Student: The target is a eukaryotic cytochrome c oxidase subunit: MSDSIELKTVQFDPRFPNQNQTRHCFQSYVDYHKCINAKGEDFAPCKVFWRTYNSLCPVEWTAKWDEQREAGTFPAEI

The starting antibody Fv, numbered sequentially along each chain, is: VH: QVQLVQSGAEVKKPGASVKVSCKASGYNLAEFAHHWVRQAPGQGLEWMGYIFLEFRSQKYNEKFRGKATMTSDTSASTAYMELSSLRSDDTAVYYCARASDSTRGLAYWGQGTTVTVSS VL: DIVMTQSPSTLSASVGDRVTITCKASQDVAYGLAWYQQKPGKAPKLLISDASTLASGVPSRFSGSGSGTEFTLTISSLQPDDFATYFCQQHEPRPLTFGQGTKLEIK

Predicted complex (target, then binder):
Amino acid sequence: MSDSIELKTVQFDPRFPNQNQTRHCFQSYVDYHKCINAKGEDFAPCKVFWRTYNSLCPVEWTAKWDEQREAGTFPAEI
Amino acid sequence: QVQLVQSGAEVKKPGASVKVSCKASGYNLAEFAHHWVRQAPGQGLEWMGYIFLEFRSQKYNEKFRGKATMTSDTSASTAYMELSSLRSDDTAVYYCARASDSTRGLAYWGQGTTVTVSS
Amino acid sequence: DIVMTQSPSTLSASVGDRVTITCKASQDVAYGLAWYQQKPGKAPKLLISDASTLASGVPSRFSGSGSGTEFTLTISSLQPDDFATYFCQQHEPRPLTFGQGTKLEIK
Repeated sequence: MSDSIELKTVQFDPRFPNQNQTRHCFQSYVDYHKCINAKGEDFAPCKVFWRTYNSLCPVEWTAKWDEQREAGTFPAEI
Repeated sequence: QVQLVQSGAEVKKPGASVKVSCKASGYNLAEFAHHWVRQAPGQGLEWMGYIFLEFRSQKYNEKFRGKATMTSDTSASTAYMELSSLRSDDTAVYYCARASDSTRGLAYWGQGTTVTVSS
Repeated sequence: DIVMTQSPSTLSASVGDRVTITCKASQDVAYGLAWYQQKPGKAPKLLISDASTLASGVPSRFSGSGSGTEFTLTISSLQPDDFATYFCQQHEPRPLTFGQGTKLEIK
């Protein structure tokens, strides 16, 4: 294993004590959409969330979530 | 350091098209949205749309959908806007612009490209 | 579309005057408003972002205030360099829209 002690830099989130990439993926997707809804789709600082979820999330999941958002059935508030 | 330099003035006949370039320097073009704004002679400013490569996002003001096409070339660090089927009321100065790193106002502007459409 | 209405359309003032330009949005835009200065033949220059945040390099005599639907740009002591046209612009909902402009002329 390369020792990037690249952090276990998924920041510990006490709301999700079992730190798993699935929850981090979903939360980053949600945070991205919250950011652009509040600031605009052209707001470059939202890129931190965009990069995180695009690196952590399977494309199949984000495609499904995109469909749910468009249909008004997405399971989280954004 | 951040700089946007646009292509020169164009004179066109009705029905032609024109492609305006906006060369970015001092930053990675893909990491920011690039907006296009027009100003007809003696008139106010009118937002046309933006393209944001990293987010794979672009939006057009509906007034300009089908008239304007925005693209970018990261290898040339240049954003483009093409206007098709030109009419005399497309005569204007066209600006490219970008926000700062932290706020939403358009902090960086190109010098403008005058497009004149006349028979 | 959100209509941005500026007043006055033209303002005559003298060097040293305090001037105020108003921008009214047809819908609530929270703090999502910018102010620009434009001189003839030049690109707009950003003065204020997010209603009240002064852009880099802009003199402190410029200030912005307001939220929701009403905003003001204030120049506390007008200088010769300040005679120009001023635009407000909302940057929350799409399409982005600008006010019609306020021309500030020397009296």

Tutor: All structures and binding outcomes here are computed, not measured.

Student: If we swap in heavy Y50→Q, does the binder hold the target any differently?

Tutor: Yes, its predicted hold weakens. This CDR-H2 mutation trades an aromatic ring for an amide, but neither version has a reliable pose, so contacts cannot explain the loss. The start remains the parent sequence.

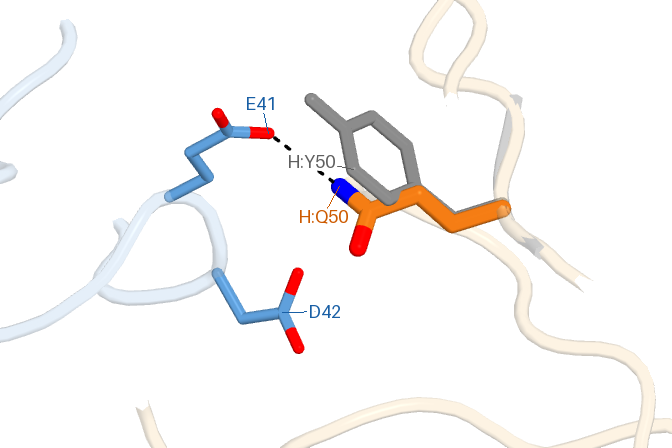
Heavy Y50→Q near target E41 and D42, with the old binder laid onto the new pose, the old side chain gray, the new orange and target residues blue. Dashes in these pictures mark polar contacts in a single prediction; some don't hold up in repeat predictions, and the text doesn't count them.

Student: Is the candidate with heavy F55→L, light V29→I and light R94→F predicted to be the better binder?

Tutor: Yes, and it becomes the parent sequence. A credible pose emerges, with heavy L55 against target Y32, K47 and W50, whose rings and long carbon chain suit leucine. Light F94 rests on target D42, while light I29 makes no lasting contact. No single mutation can take the credit.

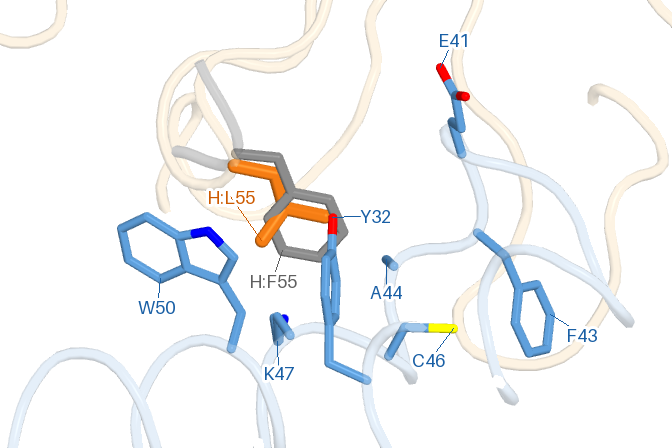
Heavy F55→L among target Y32, K47 and W50.

Student: True or false: compared with the parent sequence, heavy E54→G changes binding very little.

Tutor: False; predicted binding deteriorates. Heavy E54 in CDR-H2 forms a salt bridge with target R51. Glycine removes the charge and may loosen the loop, which could explain why the pose becomes uncertain.

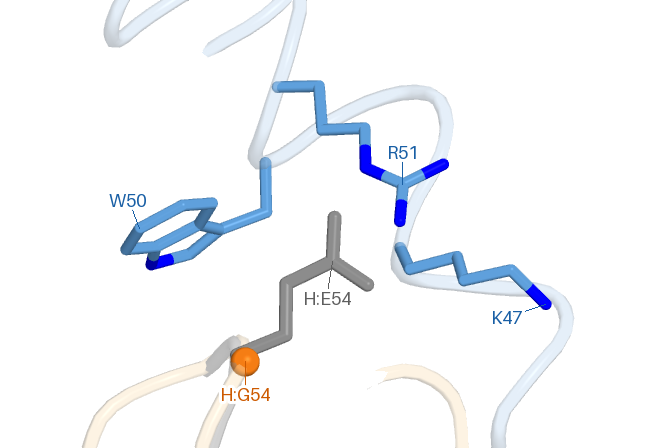
Heavy E54→G beside target K47, W50 and R51.

Student: Would you expect heavy E54→A, L55→Y and T103→L to help engage the target?

Tutor: No, they should hinder it greatly, and no dependable pose remains. Alanine cannot pair with target R51, and tyrosine may crowd leucine's site at target Y32, K47 and W50. Heavy T103 only grazes target F43 in the parent sequence. Their separate effects are unknown.

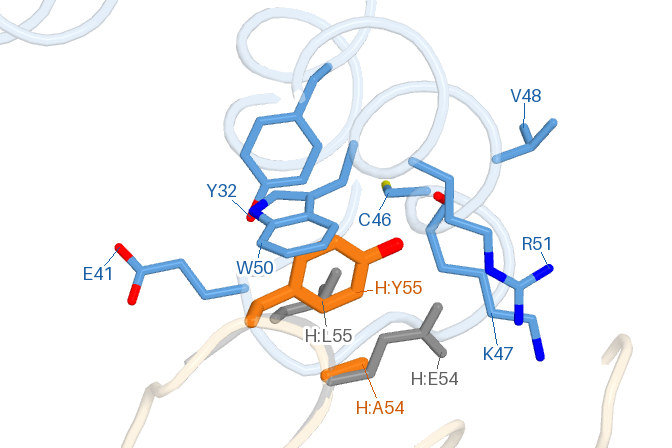
Heavy L55→Y and E54→A, overlaid on the earlier pose near target Y32, K47, W50 and R51.

Student: With heavy S57→K and light A55→I, is the hold any different?

Tutor: Not really; it is predicted to match the parent sequence, which stays. Heavy K57 leans on target E41, which serine only brushes, and light residue 55 stays out of contact. Heavy Y50 and light F94 also gain contacts with target E41, but heavy E31 loses its salt bridge to target K47, perhaps offsetting them.

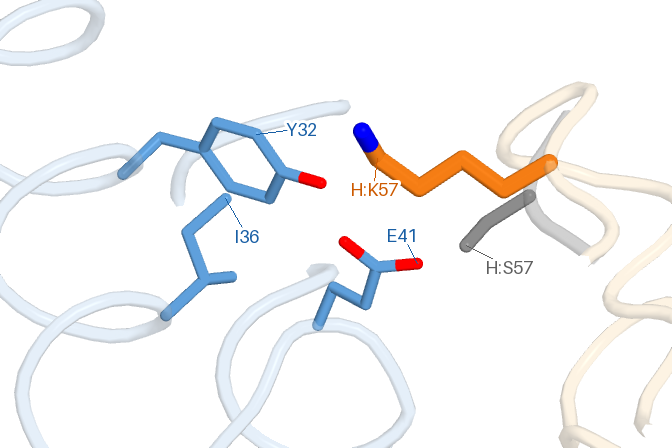
Heavy S57→K near target Y32, I36 and E41.

Student: Do heavy E31→W, E54→W and R104→S make a better binder?

Tutor: No, it is predicted far worse and cannot be placed reliably. In the parent sequence, heavy E31 pairs with target K47 and R51, and heavy E54 with target R51. Heavy R104 pairs with target D42, hydrogen-bonds to the target K39 backbone and lies against target F43. Removing so much charge complementarity plausibly does the damage.

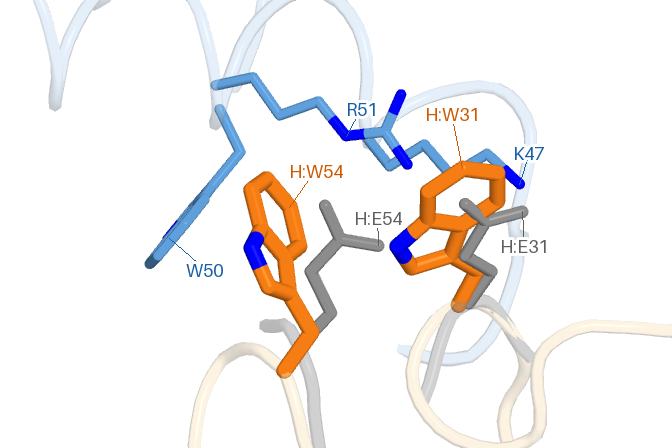
Heavy E54→W and E31→W, overlaid on the earlier pose near target K47, W50 and R51.

Student: True or false: light A55→I alone changes binding very little.

Tutor: True, as modelled. Neither side chain at this CDR-L2 position steadily touches the target, so the extra bulk seems to offer nothing. The parent sequence stands.

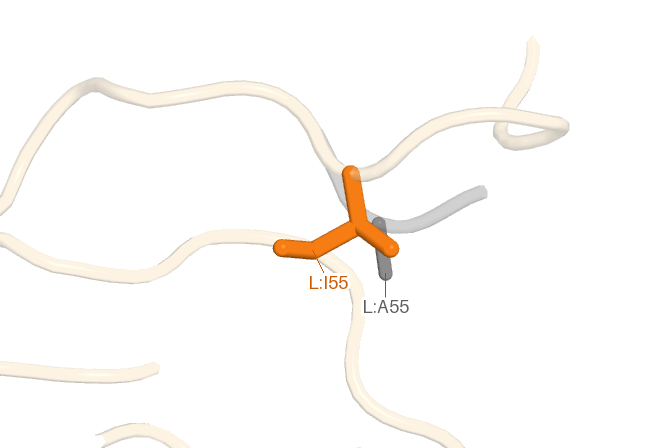
Light A55→I, with no target residue close enough to draw.

Student: Would you expect heavy D101→E to help?

Tutor: No, it should hinder engagement. Heavy D101 in CDR-H3 only skims target P45, yet lengthening it while keeping the charge leaves the pose unresolved. So faint a contact does not explain the loss.

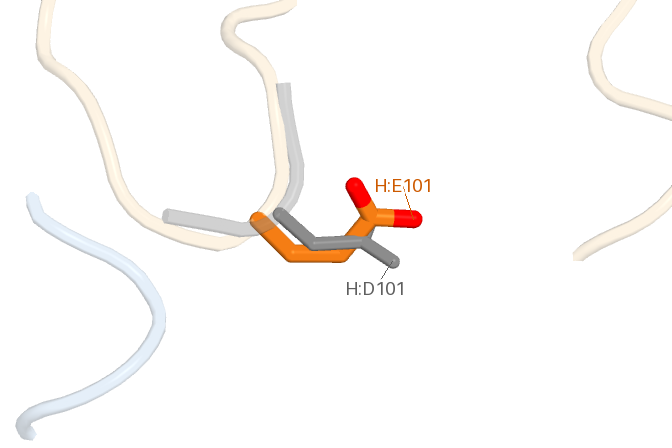
Heavy D101→E, overlaid on the earlier pose, with no target residue within drawing range.

Student: If we swap in heavy N28→T and A107→L, does the hold change?

Tutor: Yes, it is predicted to improve, and both mutations carry forward. Neither position, in CDR-H1 and CDR-H3 respectively, has a steady target contact before or after, and heavy E31 loses its salt bridge to target K47. The contacts leave this gain unexplained.

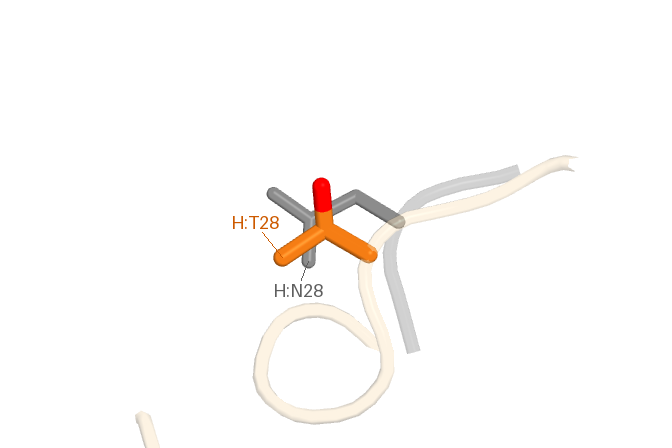
Heavy N28→T, with no target residue near enough to show.

Student: Is the candidate with heavy F52→H, heavy S102→Y and light F94→N predicted to bind better?

Tutor: No, far worse, with no trustworthy pose. In the parent sequence, heavy F52 covers target D42 and A44, and light F94 also meets target D42. Smaller, polar replacements may lose that packing. Tyrosine also adds bulk where heavy S102 just reaches target F43 and P45, so the cause is not isolated.

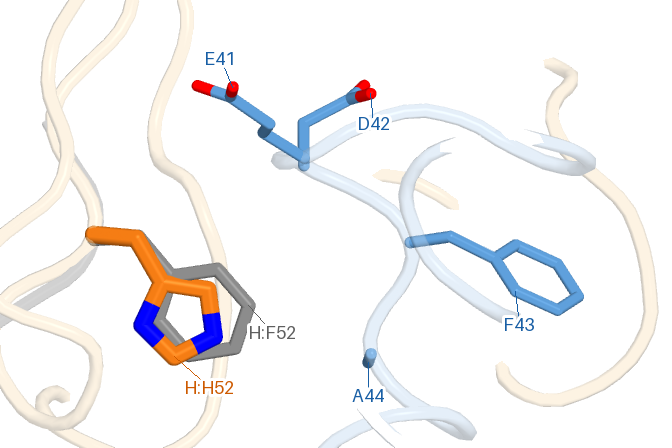
Heavy F52→H, overlaid on the earlier pose near target D42, F43 and A44.

Student: True or false: heavy A99→G changes binding very little.

Tutor: False; predicted binding improves, giving a new parent sequence. Neither residue steadily contacts the target. However, heavy R104 moves its hydrogen bond from the backbone of target K39 to that of A38, while sitting near target K39's like charge. Glycine may let CDR-H3 settle differently.

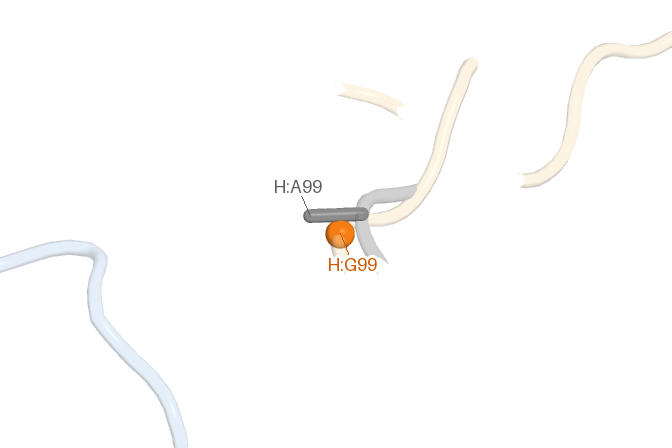
Heavy A99→G, with no target residue close enough to draw.

Student: Should heavy L53→A, S102→D and T103→S help engagement?

Tutor: No, predicted engagement seems unaffected, so the parent sequence stays. Heavy residue 53 remains out of contact, heavy 102 still brushes target F43 and P45, and heavy 103 still grazes target F43. Heavy R104 loses its hydrogen bond to target A38 without evident net cost.

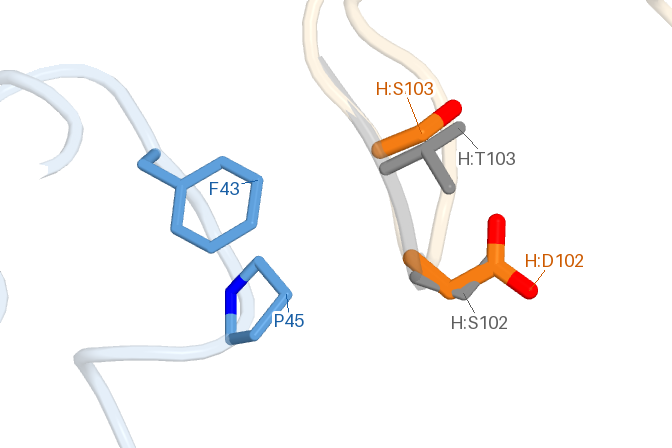
Heavy S102→D and T103→S beside target F43 and P45.

Student: Does swapping in heavy D101→R and light E92→D alter the hold?

Tutor: Yes, the predicted hold drops sharply, and the pose becomes doubtful. The heavy mutation reverses a charge and adds bulk near target P45, while the light one shortens a CDR-L3 side chain resting on target G40. Since heavy D101→E also hurts, arginine is the likelier cause, though that is an inference.

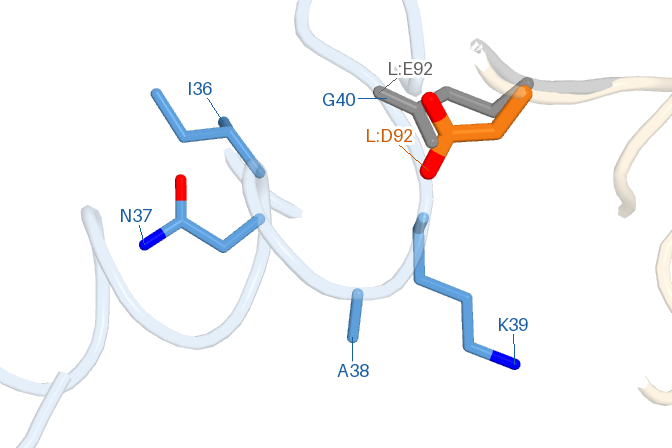
Light E92→D, overlaid on the earlier pose near target A38, K39 and G40.

Student: Is the candidate with heavy H35→F and R104→K the better binder?

Tutor: No, it is predicted far worse, with no settled pose. Heavy H35 in CDR-H1 hydrogen-bonds to target D42, which phenylalanine's ring cannot do. Lysine keeps the charge of heavy R104 but may not reproduce its bond to the target A38 backbone or its fit against target K39 and F43. Either mutation could be responsible.

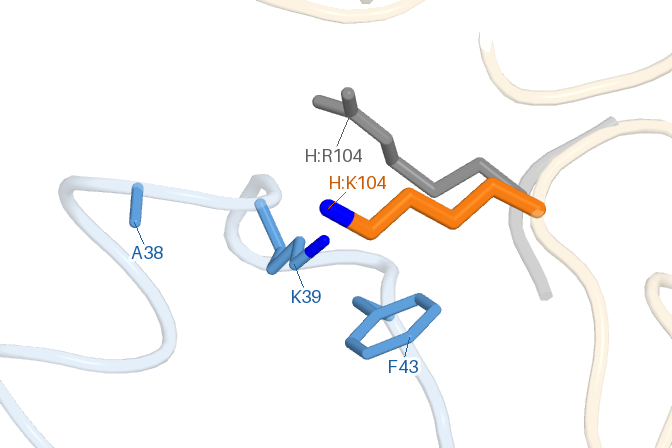
Heavy R104→K, overlaid on the earlier pose near target A38, K39 and F43.

Student: True or false: heavy F32→Y, heavy F52→W and light E92→D change binding very little.

Tutor: False; predicted binding improves, and all three are kept. Heavy Y32 still meets target A44 and adds a hydrogen bond to target K47. The larger ring of heavy W52 retains target D42 and A44 and also reaches F43 and K47. Light D92 still rests on target G40. Target E41 gains contact with light F94 but loses a hydrogen bond from heavy Y50. The new aromatic side chains plausibly help, though neither is tested alone.

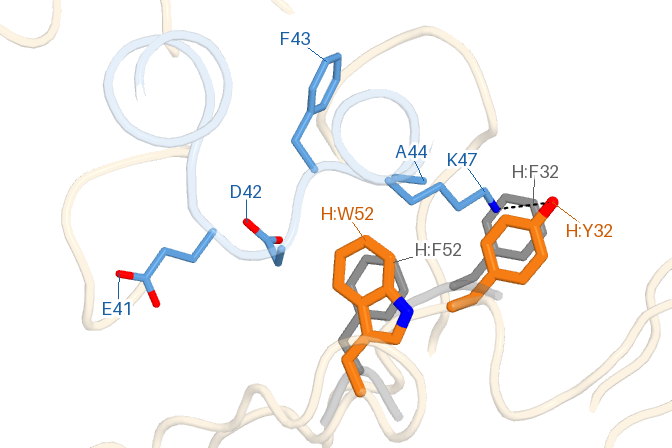
Heavy F52→W and F32→Y beside target D42, F43, A44 and K47.

Student: Which design is best overall?

Tutor: That last candidate, predicted to bind far better than the start, with moderate confidence in its interface: VH: QVQLVQSGAEVKKPGASVKVSCKASGYTLAEYAHHWVRQAPGQGLEWMGYIWLELRSQKYNEKFRGKATMTSDTSASTAYMELSSLRSDDTAVYYCARGSDSTRGLLYWGQGTTVTVSS VL: DIVMTQSPSTLSASVGDRVTITCKASQDIAYGLAWYQQKPGKAPKLLISDASTLASGVPSRFSGSGSGTEFTLTISSLQPDDFATYFCQQHDPFPLTFGQGTKLEIK

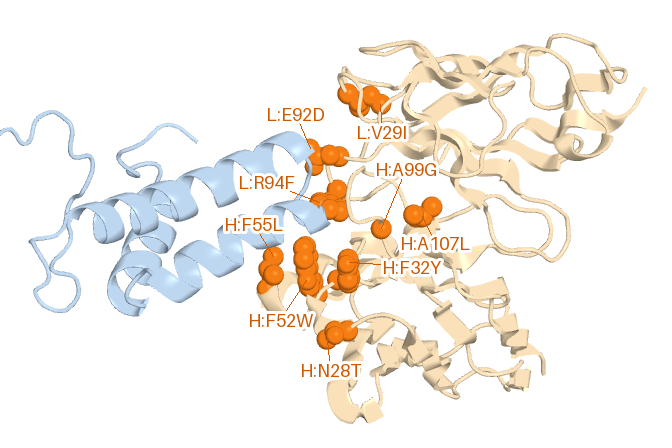
The final complex, with the target pale blue, the binder pale orange and side chains that differ from the start as orange spheres.

Student: What does this target want from a binder?

Tutor: The predictions favor aromatic packing around the target loop from G40 to F43. Heavy Y50, heavy W52 and light F94 surround target D42, and heavy H35 hydrogen-bonds to it. Heavy K59 pairs with target E41, and heavy R104 lies against target K39 and F43.

Along the following helix they favor acids, with heavy E31 and E54 meeting target R51 and heavy D101 meeting target K47, which also hydrogen-bonds to heavy Y32. Leucine at heavy 55 suits target Y32 and W50, and glycine at heavy 99 appears to help indirectly.

They argue against removing the acid at heavy 54, lengthening heavy D101 or putting glutamine at heavy 50. Less certainly, because those mutations come in groups, they also disfavor replacing heavy H35 or R104, or placing smaller polar residues at heavy 52 and light 94.